Mutating a nanobody against a DUF3768 protein

Target, a DUF3768 domain-containing protein from Pseudomonadota: MDTKTIRIRSLNDELRQNLAGGVAVMTPGIAAPGEEAVARIVKTIAVFDDFCNANDPHEEHDFGSFEAEGHTIFFKIDLYKKPNVKDANGEPVVTRGLTIMLANEY

Starting binder, a nanobody (both chains numbered sequentially): QVQLVESGGGLVRTGGSLRLSCAASGSSSRLFVVKWYRQAPGLQREWIATIFSDGLQRYASSVEGRFTGSRENEETVYLYLNNLEPEDTAVYYCEVLFFPPFSYYWGQGTQVTVSS

This is the structural model for those sequences.
Amino acid sequence: MDTKTIRIRSLNDELRQNLAGGVAVMTPGIAAPGEEAVARIVKTIAVFDDFCNANDPHEEHDFGSFEAEGHTIFFKIDLYKKPNVKDANGEPVVTRGLTIMLANEY
Amino acid sequence: QVQLVESGGGLVRTGGSLRLSCAASGSSSRLFVVKWYRQAPGLQREWIATIFSDGLQRYASSVEGRFTGSRENEETVYLYLNNLEPEDTAVYYCEVLFFPPFSYYWGQGTQVTVSS
């Protein structure tokens, strides 16, 4: 595994495990059962370790799937450009985003 | 309007302890996830701890075993800093994820200074 992939995985893992280095968002289907269910889902994502070649072929840990709260749940990590925010060089600020969704919302 | 207030910083000698507080006011939502960061002069902001609403706690290796988070109630979380070293000198910030919907807020920071 090359150095770039190791770095990307580390950043994705940091966001997933610690909610650090980015932001988390969720779909209406995830929000609907309420706060206690969402807390269990977030914890399950934080401790998720079921990555394999079939679901993580690039070894970046940027997608996962599990059963919780009576649903099949997906999480996905992507890079997003923050609108109207620029860095010191005038370039768009990029943030890492964790999206939590039901499989039928994918 | 939500306001986050950190407090509990100060000057302490090596080996000493402090308790930082992260408290919300004016919020209709409780503190869902509380993250702690610190920034030493001339360095980038460093994540040090995450305290989840369900009791899970995560720590950076630099502070694990010495720092402990505690949720006081729906609106207040503490961070206990033990066995402090000069290298822990920094401004400490809490960043709070509120729910619902997910929204992020930062506090103003509290200065921790550890003298040798």

All structures and binding effects described here are computed, not measured.

1. Binder D54, in CDR2, packs against target K43. How does D54->M rate against the starting design, our first reference? Result: Very harmful, by prediction. The variant has no reliable pose. Losing a negative charge beside the target's lysine may be the cause.

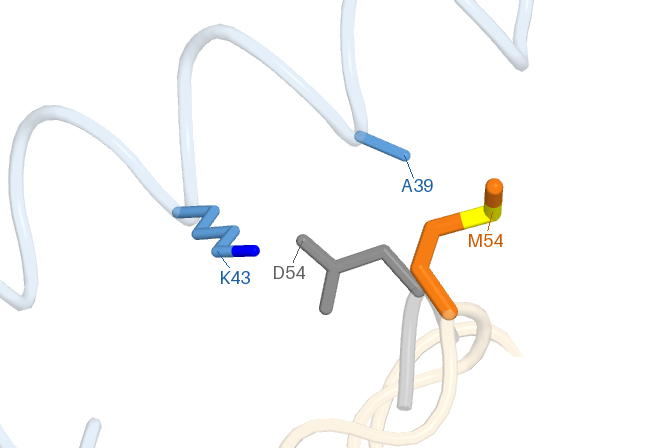
D54->M overlaid on the earlier pose near target A39 and K43, with the old side chain gray, the new one orange and target residues blue. In every panel, a dashed line is a polar contact in that particular model; the description keeps to bonds found in a majority of the models.

2. Binder R30 (CDR1) forms a salt bridge with target E35, while Y104 (CDR3) packs on target V23 and hydrogen-bonds to the A24 backbone. Do R30->K and Y104->F together impair binding? Result: Yes, predicted binding is severely impaired. No dependable pose emerges, and this variant cannot separate the two effects.

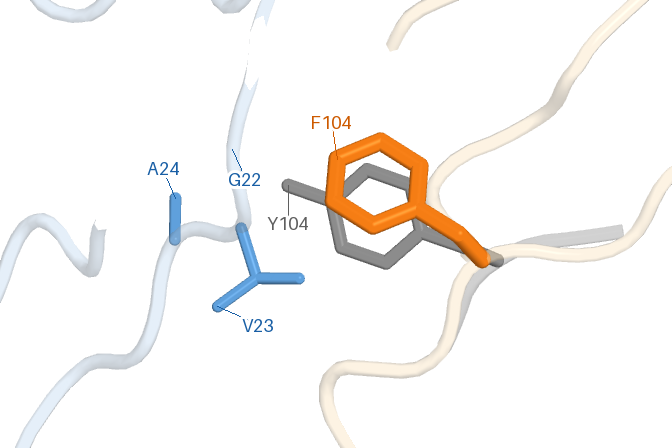
Y104->F beside target G22, V23 and A24.

3. Binder L97, in CDR3, only grazes target L19. Does L97->A qualify as an improvement? Result: It does not; predicted binding falls steeply. The pose becomes uncertain. So faint a contact hardly explains this, though leucine may support the neighboring binder side chains.

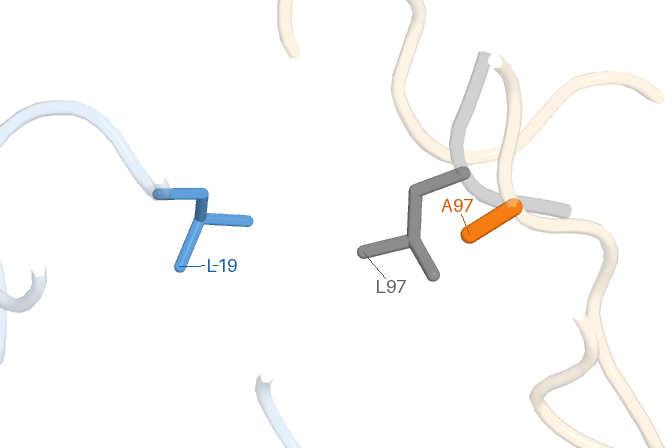
L97->A near target L19.

4. Binder Y104 lies along the target strand at V23 and A24. What does Y104->F alone do? Result: It greatly impairs modelled binding. No convincing pose remains, so this mutation is damaging even without R30->K. With a ring at this position, the hydroxyl may be needed to anchor it to the strand.

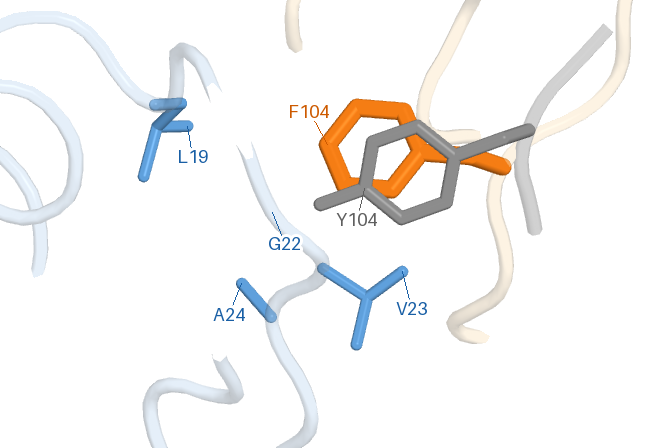
Y104->F with target L19, G22, V23 and A24.

5. Binder L56, in CDR2, brushes K43, A46 and V47 on a target helix. Does the L56->A variant bind more or less avidly than the reference? Result: Less avidly, by prediction. Its placement is uncertain. Alanine is probably too short to cover this stretch of helix.

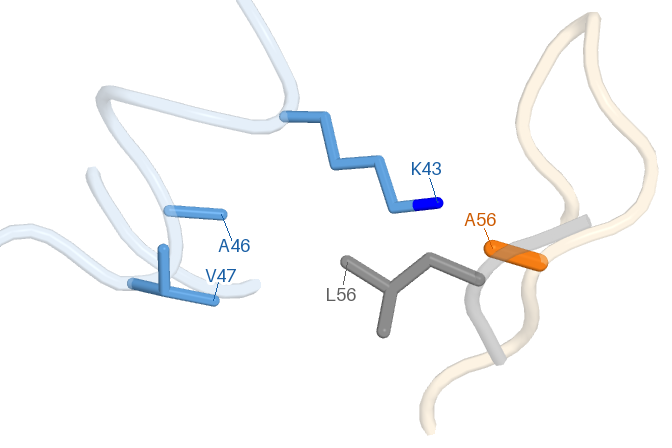
L56->A facing target K43, A46 and V47.

6. Binder F52, in CDR2, packs on target N18, L19, V42 and A46. If F52->I is introduced, is binding predicted to drop? Result: Yes, sharply. The model cannot settle on a pose. Branched isoleucine probably cannot span this hydrophobic patch as the flat ring does.

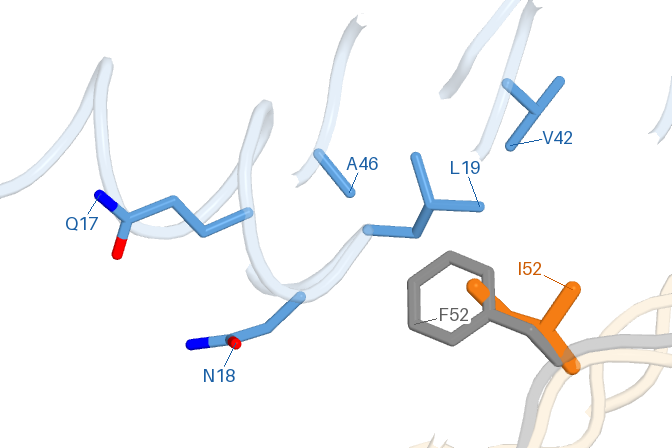
F52->I overlaid on the earlier pose, with target Q17, N18, L19, V42 and A46.

7. Binder F32 (CDR1) rests on target E35, V38 and A39, and F102 (CDR3) on target A24, V25, M26 and V38. How does F32->I with F102->G rate? Result: Very harmful, in the prediction. There is no trustworthy pose. Removing both rings probably strips away much hydrophobic packing, but each mutation's share is unknown.

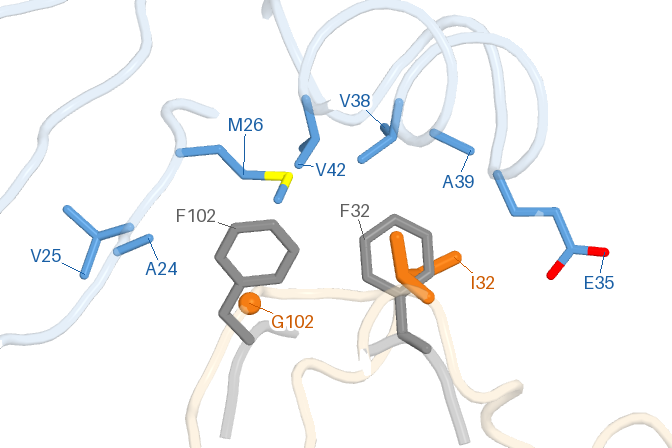
F32->I and F102->G with target A24, V25, M26, E35, V38, A39 and V42.

8. Binder R58, in CDR2, hydrogen-bonds to the backbone of target A46. Is binding impaired by R58->W? Result: Yes, heavily, according to the model. No clear pose is found. Rigid tryptophan probably cannot reproduce arginine's reach and flexible hydrogen bonding.

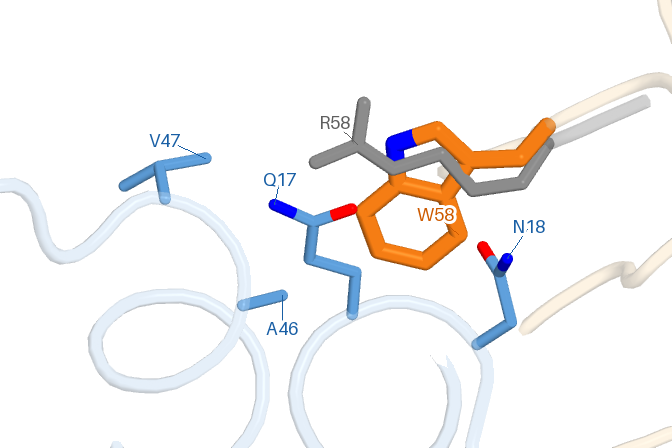
R58->W near target Q17, N18, A46 and V47.

9. Starting again from binder R58 and its bond to target A46, does R58->E qualify as an improvement? Result: It does not; expected binding plunges. The pose is again unreliable. Glutamate cannot donate a hydrogen bond to a backbone carbonyl, so both substitutions suggest a need for a long donor.

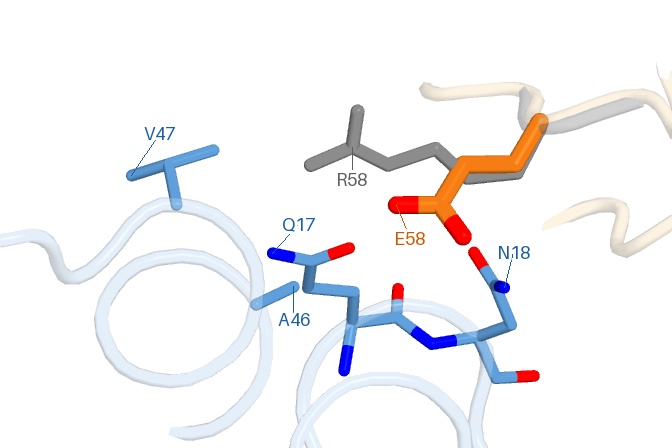
R58->E overlaid on the earlier pose, near target Q17, N18, A46 and V47.

10. Binder S53, in CDR2, makes only glancing contact with target A39. What does S53->R do? Result: It enhances predicted binding, and this variant becomes the reference. R53 packs on target E35 and A39 and forms a salt bridge with E35. Its length and positive charge appear to suit the acidic end of the helix.

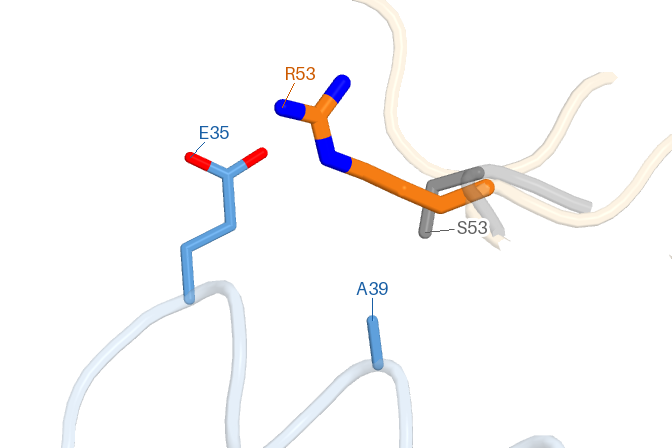
S53->R beside target E35 and A39.

11. Binder F32 sits on target E35, V38 and A39. With F32->I alone, does the variant bind more or less avidly than the new reference? Result: Far less avidly, by prediction. I32 merely skims those residues and V42. Binder R30 gains packing on target E35, but binder F52, F99 and F102 lose their hold on target N18, M26 and A24, respectively. The ring may therefore seat the surrounding loops too.

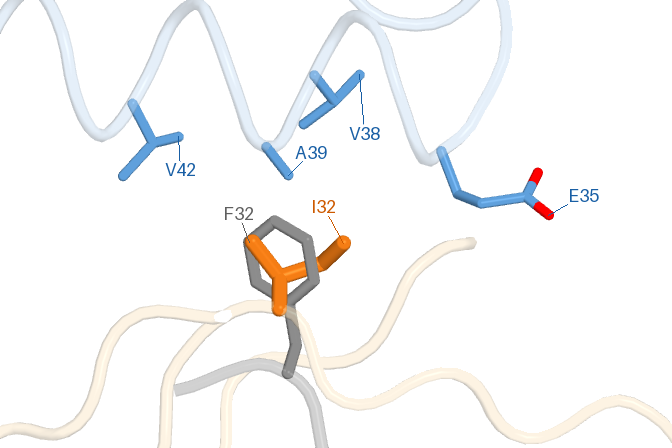
F32->I facing target E35, V38, A39 and V42.

12. Binder F99, in CDR3, packs on target M26, A31, E35 and V38. If F99->W is introduced, is binding predicted to drop? Result: Yes, it is predicted to drop. W99 reaches target G34 but leaves M26, and binder F102 loses target V38. The larger ring seems to fit poorly between strand and helix.

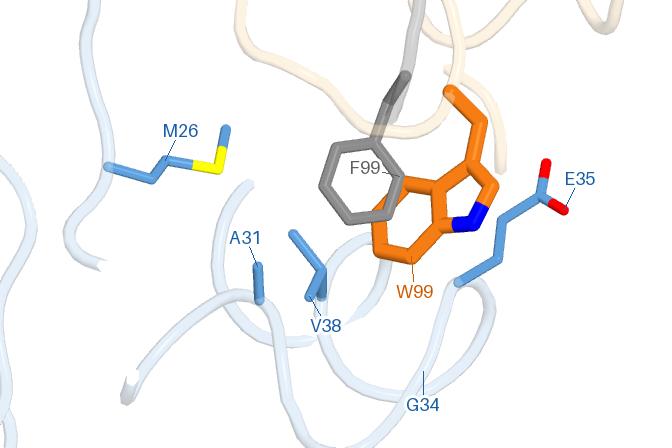
F99->W among target M26, A31, G34, E35 and V38.

13. Binder L56 lightly touches target K43, A46 and V47. How does L56->F rate? Result: Beneficial, by prediction, and this variant becomes the reference. F56 packs on target K43 and V47, probably filling space that leucine and alanine leave open. Binder D54 gains a salt bridge with K43. Binder R58 trades a Q17 backbone bond and N18 packing for hydrogen bonds to the target's Q17 and N18 side chains, while binder F52 loses N18.

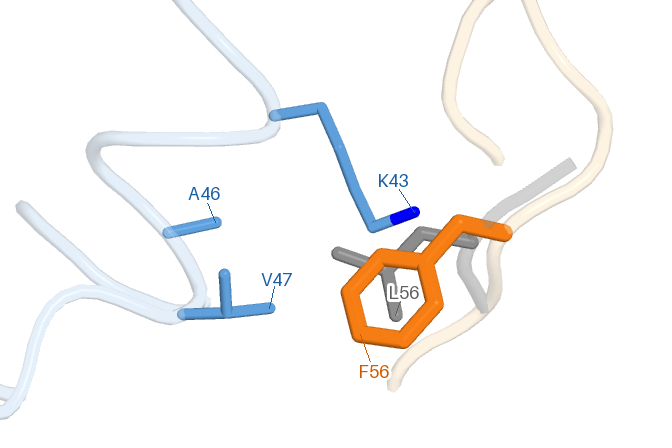
L56->F facing target K43, A46 and V47.

14. In CDR3, binder P100 has no lasting target contact, while Y104 packs on target V23 and bonds to the A24 backbone. Do P100->E and Y104->M together impair binding? Result: No, predicted binding is enhanced, and the pair joins the reference. E100 also makes no stable contact, and M104 keeps V23 without the hydrogen bond. Binder F52 loses target L19, and binder F99 loses target A31. The contacts do not explain the gain, and neither mutation can be credited alone. The bond is evidently dispensable here, perhaps because methionine adapts where phenylalanine cannot.

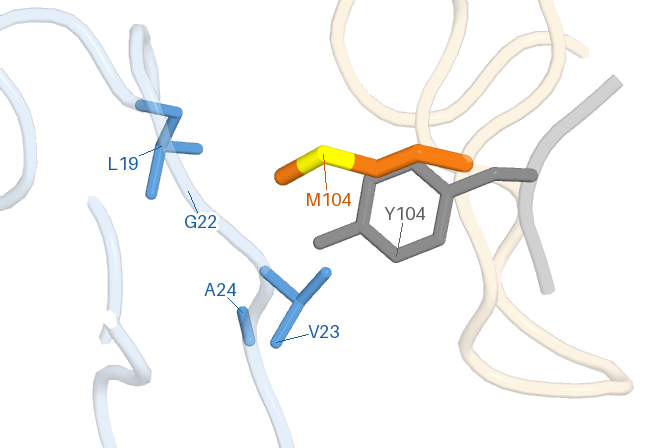
Y104->M with target L19, G22, V23 and A24.

15. Binder F99 now packs on target M26, G34, E35 and V38. Does F99->L qualify as an improvement? Result: It does not; computed binding goes far down. L99 keeps all but G34. Binder F32 gains target V42, but binder R53 loses a salt bridge it has in the reference, to target E36. Taken with tryptophan, this suggests a site shaped for phenylalanine.

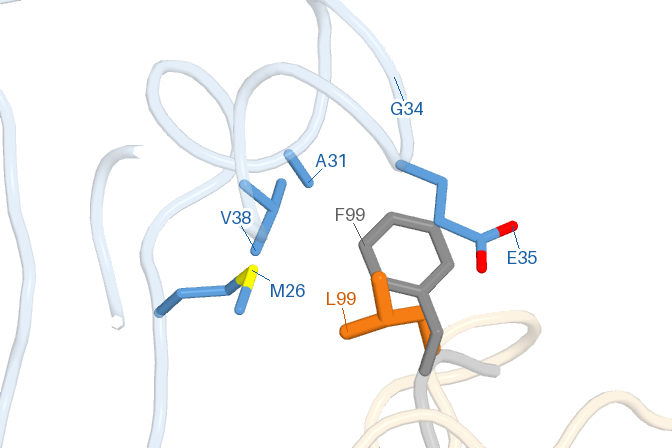
F99->L among target M26, A31, G34, E35 and V38.

16. Binder R53 forms salt bridges with target E35 and E36 and packs on A39, while F102 lies on target A24, V25 and M26. What do R53->Y and F102->Y do together? Result: They greatly impair predicted binding. Y53 keeps only A39, and Y102 shifts onto target M26, A31 and V38. Binder F32 swaps target E35 for V42, binder M104 gains target A24, and binder F99 loses target M26 and G34. Lost charge pairing and a displaced CDR3 are both plausible causes.

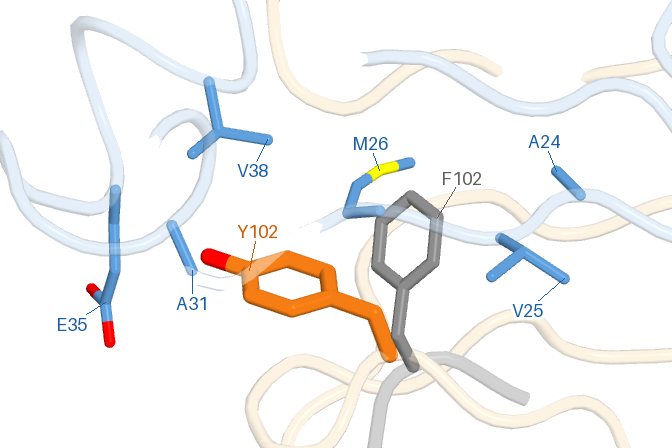
F102->Y with target A24, V25, M26, A31, E35 and V38.

The best design carries S53->R, L56->F, P100->E and Y104->M, and is predicted to bind far better than the start, with a confidently modelled interface.

Final binder: QVQLVESGGGLVRTGGSLRLSCAASGSSSRLFVVKWYRQAPGLQREWIATIFRDGFQRYASSVEGRFTGSRENEETVYLYLNNLEPEDTAVYYCEVLFFEPFSMYWGQGTQVTVSS

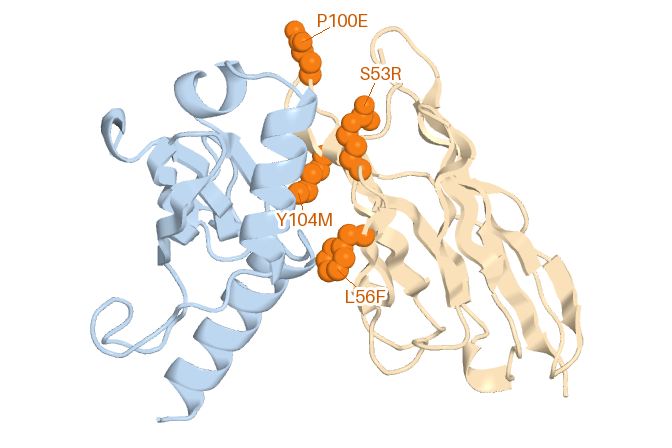
The final complex, with the target pale blue, the binder pale orange and the changed side chains as orange spheres.

What does this target want? The predictions favor phenylalanine at binder positions 32, 52, 56 and 99, covering the target helix from E35 to V47. They favor matching charges along that helix: binder R30 and R53 for its acidic end, and D54 for target K43. Binder R58 supplies a long hydrogen-bond donor near target Q17 and N18.

On the target strand, the favored design places binder F102 on A24 to M26 and M104 on V23, although F102 is never varied alone and M104 is tested only with E100. Binder V33, K35, Y37, W47 and T50 hold the target's N18 to A20 segment and remain untested.

The predictions argue against aliphatic replacements at binder 32, 52 and 99, tryptophan at 58 or 99, glutamate at 58, methionine at 54 and phenylalanine at 104. They also disfavor trimming binder 56 or 97 to alanine, however slight the original contact looks.